# Reading a nanobody interface on a TPR domain

A tyrosine stands out in a loop between this target's helices, with two CDRs of the starting nanobody resting against it. The target is a TPR domain protein from Spirochaetaceae. All structures and binding effects described here are computed, and none has been measured.

Target sequence: MQKGIHLYKEGKFQEALRFFRSIDVEEDQYSQVSYYLGLCYTRLEQYDEALIYLDQVIASSDDFAQAYQSRMVIGYIYAETGRYRLAEFEFQHLLDEGYESARVHAALGYILYEQGNIPGSIKNLEEALNIDPENPTALNSLAFIMADQGLRLSVARDYIRRALNIRPDSAAYMDTLGWVLFKSGELEGAMKALKKARDLAPDEKEIQEHFAHVKKAGMINS

Starting nanobody: QVQLQESGGGLVQPGGSLRLSCAASGSISRINFMGWYRQAPGKQREQVATIVRGGIIRYADSVKGRFTISRDNAKNTVYLQMNSLKPEDTAVYYCNAFLDSKLLDDDESWGQGTQVTVSS

Predicted structure:
Amino acid sequence: MQKGIHLYKEGKFQEALRFFRSIDVEEDQYSQVSYYLGLCYTRLEQYDEALIYLDQVIASSDDFAQAYQSRMVIGYIYAETGRYRLAEFEFQHLLDEGYESARVHAALGYILYEQGNIPGSIKNLEEALNIDPENPTALNSLAFIMADQGLRLSVARDYIRRALNIRPDSAAYMDTLGWVLFKSGELEGAMKALKKARDLAPDEKEIQEHFAHVKKAGMINS
Amino acid sequence: QVQLQESGGGLVQPGGSLRLSCAASGSISRINFMGWYRQAPGKQREQVATIVRGGIIRYADSVKGRFTISRDNAKNTVYLQMNSLKPEDTAVYYCNAFLDSKLLDDDESWGQGTQVTVSS
């Protein structure tokens, strides 16, 4: 067990996967092996395999922390594969079991936004900030949603500045800053932020789209 | 980071009681839930009791009715009241906190452990 866990924590996911697939353990360790197989497959973006093992952890159900983490990972996989209603079910189940986590609320807020439920999204992201006022994911998501909806842009600016103070090198947060500035009418600042976001993550399609959009708007208005 | 400080272990006769304490310090707003694990010599570490932020409590079957987990939010301290102790409860008891962090990175904090010995 510990050798495989150590490999996983070192980022050696293929080696950890091989270890956990080969290990022979007593029945009381089956869910722990399934849990780490699920994590390894998730890290390797083998989502179908990951779901099989994470479902086994939930079905065997004797370690509360592993059940919590397995549902978070399942929700993440559903979100990554565009299955937002399934992701919502998993995150809501965690809240129903009494997990008052800023991360759960932030994840649910994102999922509700992707489904077009703006009020539900904002409610959950605000709850994430009530639990952890410096949660950078919730700060960024609220800033983006406010900008995208044209709502409370000065608050959005405050939130994204706080998120960037925590993670200054985040391409996603720099992209959100650019979008907030653009919606605030600050075209030069928006372009600067979006250029930096693009430089940080050149292959990110959404950032490329935002950059192109703001560049086009700047050309029309000049 | 979160630091965990355990106390309250010791030697006790069968049928006796002990109360373990675990005080949390540091980035405590990031704690999702806390609990107690134990490891007997030659055995795997096993979950004993867990308490989540929302107040839901879970016990291992082997300790139900004998152990009680509780929380003092003002002191950021979790307690394990252990009654009717048996020799099979002999183990090192570890406090654990699960932290709000990146999803796929298991982020947890462990105490140093406190020895509980139940012998006549």

That tyrosine is target Tyr99. Numbering runs sequentially along each chain, without an antibody scheme. Substitutions are always in the binder, and each candidate is made from and compared with the baseline, the best design so far.

## R58L/L104R

Problem: Binder Arg58 in CDR2 rests on target Phe64. Leu104 in CDR3 contacts target Thr42, Arg43 and Val73, and its backbone hydrogen-bonds to Tyr8. What does R58L/L104R do?

Solution: The pair is expected to hurt greatly, and no reliable complex emerges. An arginine beside target Arg43 may be repelled, though either substitution could be responsible.

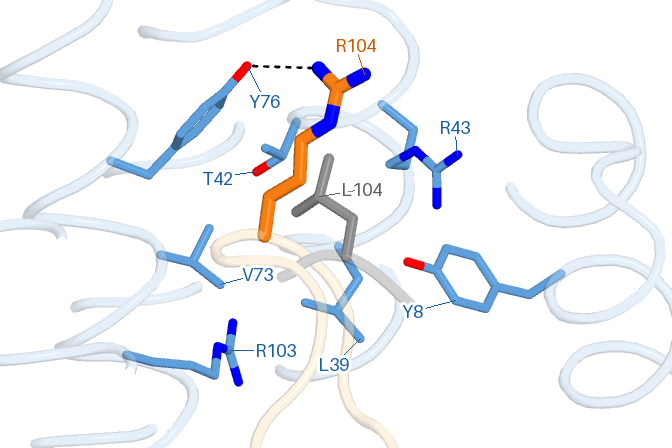
L104R near target Thr42, Arg43 and Val73, with the old side chain gray, the new one orange and target residues blue. Dashes in these pictures mark polar contacts in a single prediction; some don't hold up in repeat predictions, and the text doesn't count them.

## N32T

Problem: Binder Asn32 in CDR1 hydrogen-bonds to target Tyr68. How does N32T fare?

Solution: Predicted binding is about unchanged, so the baseline stays. Thr32 leans on target Ser101 instead. Binder Ser101 gains a hydrogen bond to target Arg103, while binder Asp106 loses contacts with target Tyr35 and Tyr36. These shifts may cancel.

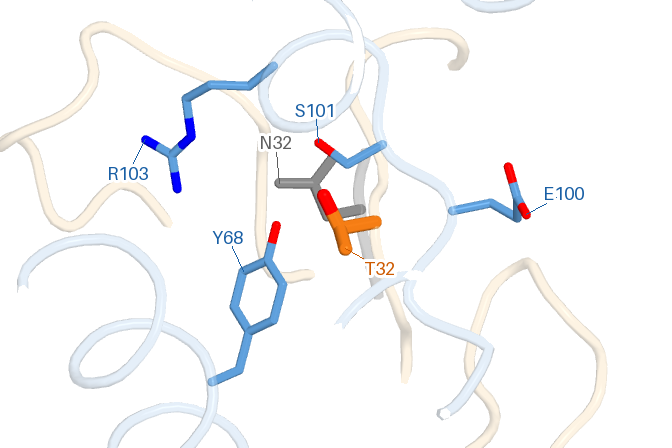
N32T with target Tyr68 and Ser101.

## V52T/L103G

Problem: Binder Val52 in CDR2 touches target Tyr99, and Leu103 in CDR3 lies against target Met72 and Tyr76. What follows from V52T/L103G?

Solution: This candidate is expected to help and becomes the baseline. Thr52 keeps the Tyr99 contact and adds a hydrogen bond to target Gly98's backbone. Gly103 bonds through its backbone to target Arg103. Threonine offers a hydroxyl at valine's size, and glycine may let CDR3 resettle; either could drive the gain.

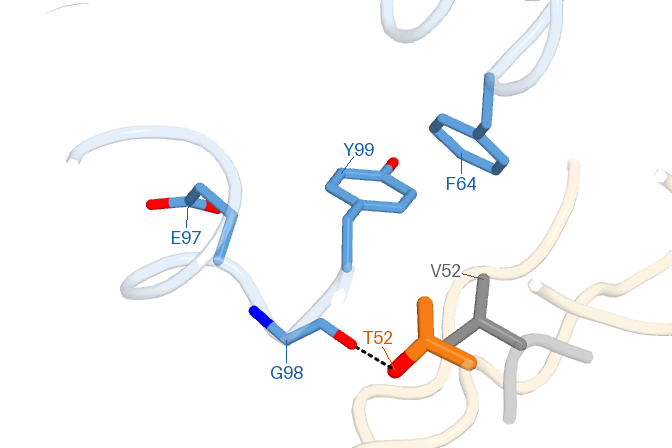
V52T with target Gly98 and Tyr99.

## R58V/L104H

Problem: Besides touching target Phe64, binder Arg58 now forms a salt bridge with Glu97 and a hydrogen bond with Tyr99. Binder Leu104 meets target Arg43 and Tyr76, its backbone bonded to Gln69. How does R58V/L104H compare?

Solution: It is expected to hurt. His104 preserves the leucine's contacts, but Val58 retains only Phe64. Losing arginine's polar partners is a plausible cause.

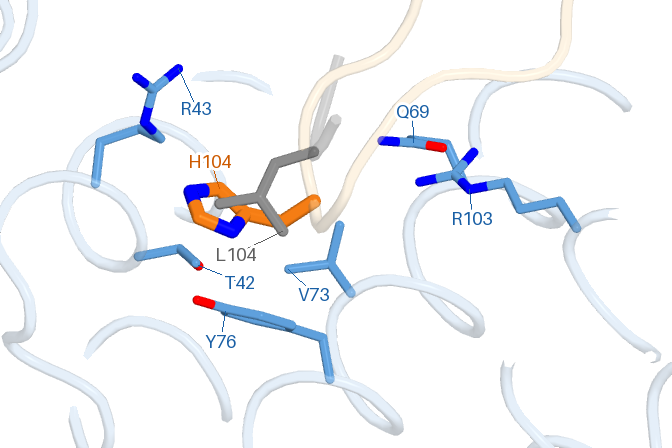
L104H with target Arg43, Gln69 and Tyr76.

## F98V/S101K

Problem: In CDR3, binder Phe98 sits against target Ala65 and Tyr68, while binder Ser101 grazes target Arg103. What is the effect of F98V/S101K?

Solution: The substitutions are expected to hurt badly, leaving the binder's placement uncertain. Valine may be too short to reach the helix, or lysine may bring unwelcome positive charge toward Arg103.

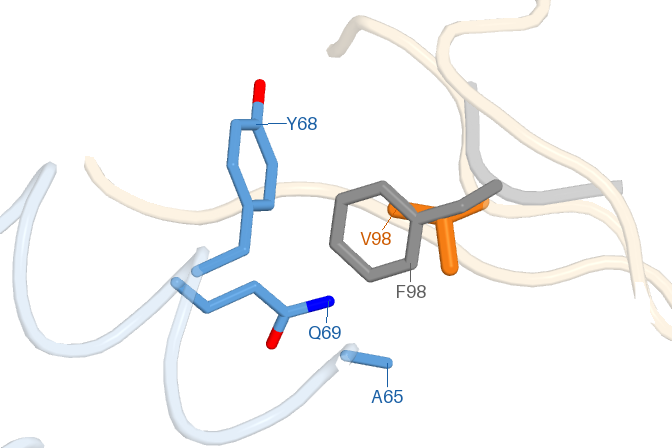
F98V with target Ala65, Tyr68 and Gln69.

## D100L/L104Q

Problem: Binder Asp100 in CDR3 hydrogen-bonds to target Ser101 and the backbone of Ala102 and Arg103. Binder Leu104 still lies on target Arg43 and Tyr76. What happens with D100L/L104Q?

Solution: Again the pair is expected to hurt greatly, with no dependable binding geometry. Leucine cannot make aspartate's side-chain hydrogen bonds, and glutamine puts an amide where a hydrocarbon nestled. Both may contribute.

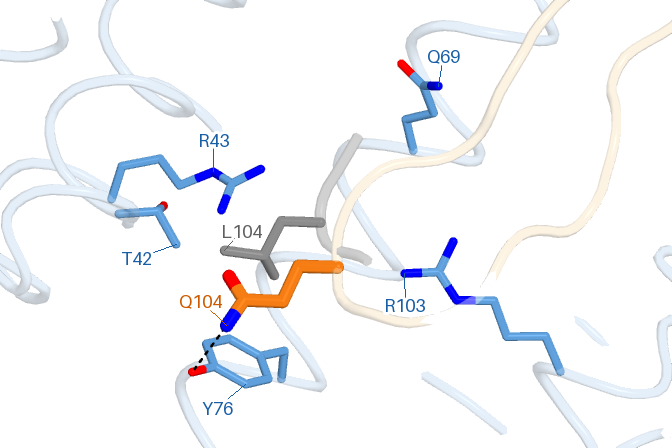
L104Q with target Arg43, Gln69 and Tyr76.

## R58V/S101Y

Problem: Binder Arg58 engages target Phe64, Glu97 and Tyr99, while binder Ser101 only brushes target Arg103. Where does R58V/S101Y lead?

Solution: This is expected to hurt. Tyr101 finds no stable partner, Val58 keeps only Phe64, and binder Gln47 stops packing against that ring. Both R58V candidates lose the salt bridge, which suggests a shared cause.

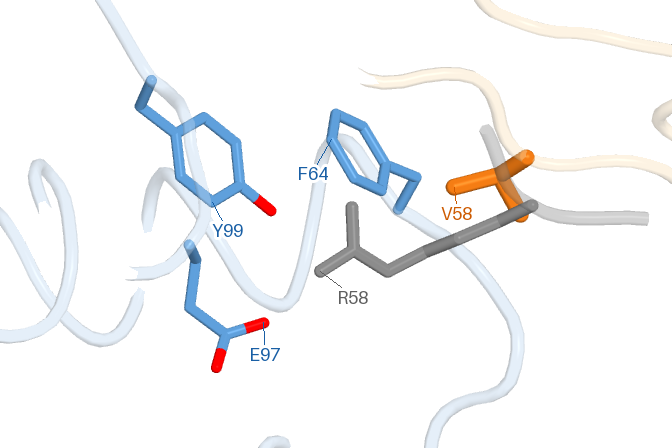
R58V with target Phe64, Glu97 and Tyr99.

## F33R/T52Y

Problem: Binder Phe33 in CDR1 fits against target Ala65, Tyr68 and Tyr99. Binder Thr52 touches target Gly98 and Tyr99 and bonds to the Gly98 backbone. What does F33R/T52Y bring?

Solution: It is expected to hurt severely, and the complex cannot be placed with confidence. Arginine brings charge into an aromatic cluster, while tyrosine may be too bulky for threonine's niche.

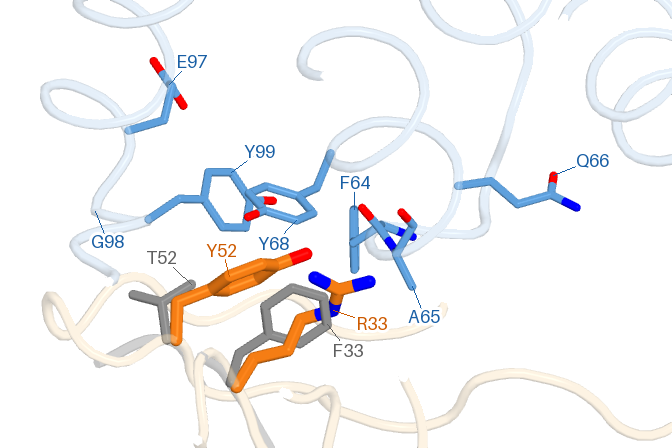
F33R/T52Y laid onto the baseline's pose, with target Ala65, Tyr68, Gly98 and Tyr99.

## F98L

Problem: Binder Phe98 contacts target Ala65 and Tyr68. What does F98L do alone?

Solution: This substitution is expected to help greatly and gives the new baseline. Leu98 touches target Ala65, Gln69 and Tyr99, and binder Gln47 gains a hydrogen bond to target Asp63. Leucine probably fits this space better than a rigid ring, while reaching farther than valine.

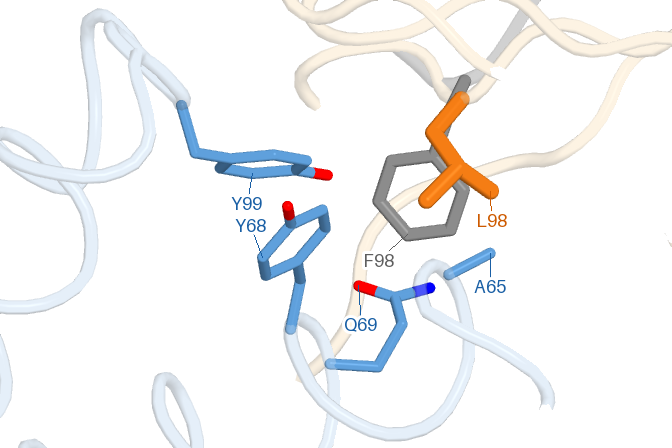
F98L with target Ala65, Tyr68, Gln69 and Tyr99.

## G54S/R58Y

Problem: Binder Gly54 in CDR2 makes a backbone-to-backbone hydrogen bond with target Gly98. Binder Arg58 holds target Phe64 and Glu97. How does G54S/R58Y fare?

Solution: The candidate is expected to hurt considerably. Ser54 still bonds to Gly98 and Tyr58 still touches Phe64, but the salt bridge disappears, as does binder Thr52's bond to the Glu97 backbone. A looser hold on Glu97 may explain the drop.

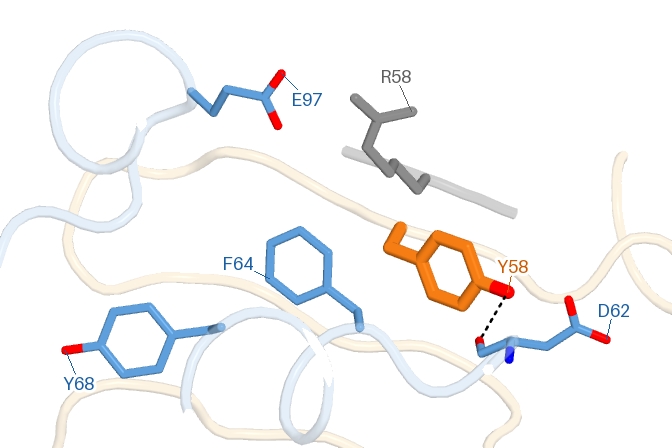
R58Y with target Phe64 and Glu97.

## F33Q

Problem: Binder Phe33 remains against target Ala65, Tyr68 and Tyr99. What changes with F33Q?

Solution: On its own, it is expected to hurt greatly. Gln33 only skims those three residues, and CDR2 loses hydrogen bonds to the backbone of target Glu97 and Gly98. The phenyl ring likely fills a space that a flexible amide cannot.

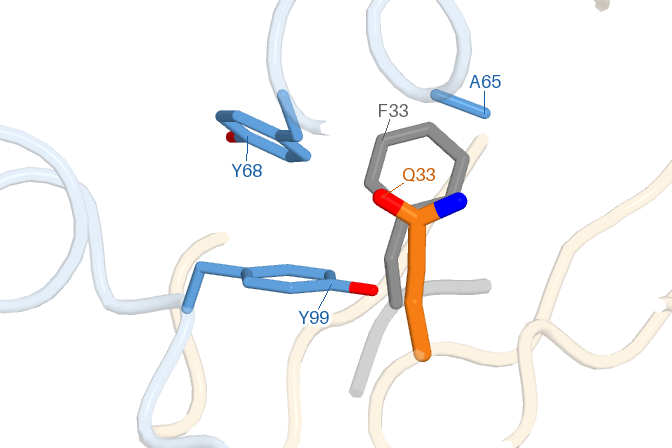
F33Q with target Ala65, Tyr68 and Tyr99.

## F33S/L104I

Problem: Binder Phe33 has the same partners. Binder Leu104 now contacts target Leu39, Thr42, Arg43, Val73 and Tyr76, its backbone bonded to Arg103. What comes of F33S/L104I?

Solution: Together they are expected to hurt a great deal. Ile104 keeps every partner except Leu39, whereas Ser33 merely grazes target Tyr99. Given the F33Q result, the missing ring is the likelier cause.

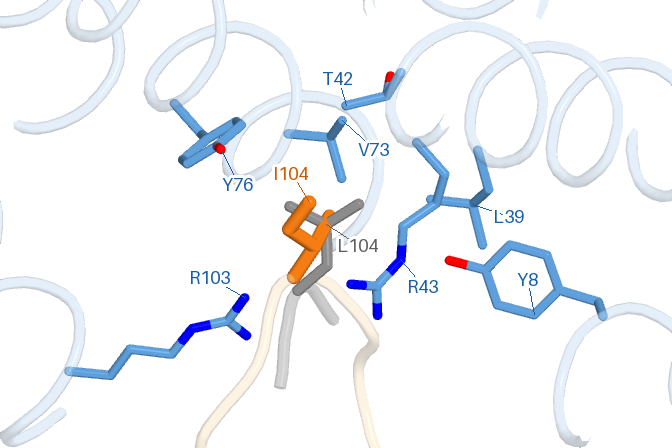
L104I with target Leu39, Thr42, Arg43, Val73 and Tyr76.

## D100I/D106Y

Problem: Binder Asp100 bonds to target Ser101 and the Arg103 backbone, close to the like-charged Asp132. Binder Asp106 in CDR3 forms a salt bridge with target Arg103 and hydrogen bonds with Tyr99 and, through its backbone, Gln69. What does D100I/D106Y do?

Solution: It is expected to hurt sharply, and no trustworthy pose results. Removing both carboxylates near Arg103 probably costs more than any relief from Asp132 repays.

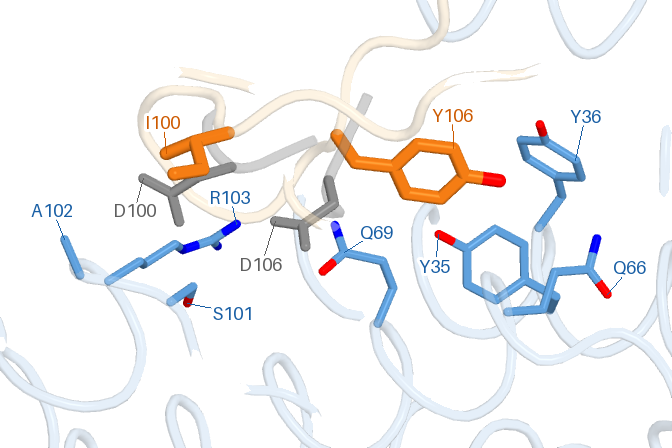
D100I/D106Y with target Gln69, Ser101 and Arg103.

## M34V/D105A

Problem: Binder Met34 in CDR1 has no lasting target contact, and Asp105 in CDR3 hydrogen-bonds to target Tyr35. How does M34V/D105A compare?

Solution: The pair is expected to help and becomes the baseline. Val34 also stays off the target, while Ala105's backbone bonds to target Arg103 as binder Leu104 gives up that bond. The contacts do not clearly explain the gain or assign it to either substitution.

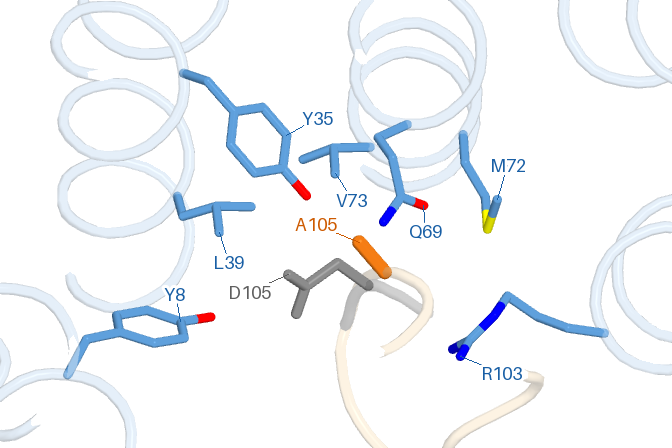
D105A with target Tyr35 and Arg103.

## R58L/D100N

Problem: Binder Arg58 keeps its contact with target Phe64 and its salt bridge to Glu97. Binder Asp100 lies near target Asp132, which shares its charge. What follows from R58L/D100N?

Solution: This candidate is expected to hurt greatly. Asn100 hydrogen-bonds to Asp132, and Leu58 touches target Phe64 and Tyr99, but the salt bridge and binder Thr52's bond to Glu97 vanish. Those losses may outweigh any benefit from the asparagine.

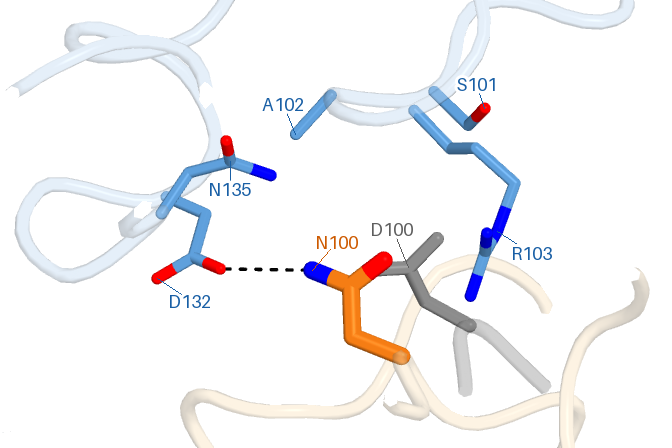
D100N with target Arg103 and Asp132.

## The resulting design

The best design carries M34V/V52T/F98L/L103G/D105A. It has a confidently modelled interface and is predicted to bind far better than the starting nanobody.

Its sequence: QVQLQESGGGLVQPGGSLRLSCAASGSISRINFVGWYRQAPGKQREQVATITRGGIIRYADSVKGRFTISRDNAKNTVYLQMNSLKPEDTAVYYCNALLDSKGLADDESWGQGTQVTVSS

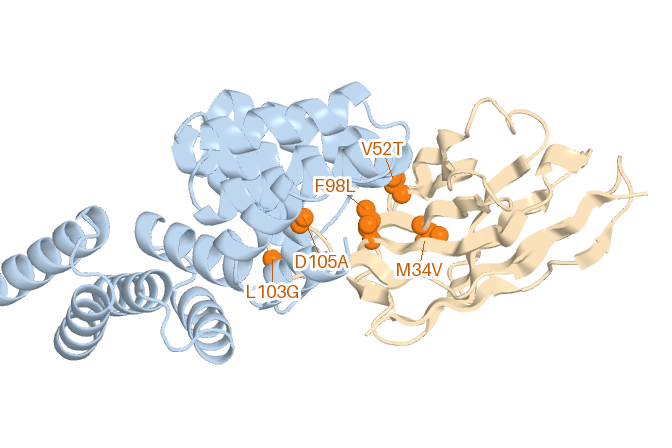
The whole final complex, with the target pale blue, the binder pale orange and side chains that differ from the start as orange spheres.

## What this target wants

The predictions favor hydrophobic side chains of the right shape on target Ala65, Tyr68, Gln69 and Tyr99: phenylalanine at binder position 33 and leucine at 98. Single substitutions support both choices.

The other preferences rest on paired substitutions and are less certain. Along the target's Glu97 to Tyr99 stretch, the predictions favor a small hydroxyl-bearing Thr52, Gly54 and a positive Arg58 that reaches Glu97 while covering Phe64. In CDR3, they favor Leu104 against target Thr42, Arg43 and Tyr76. Target Arg103 is held by binder Asp106's salt bridge and the backbones of the small residues Ser101, Gly103 and Ala105.

The predictions argue against polar replacements for binder Phe33 and uncharged ones for Arg58. They also suggest caution with bulk at binder positions 52 and 101, polar side chains at 104, and hydrophobic replacements for Asp100 or Asp106.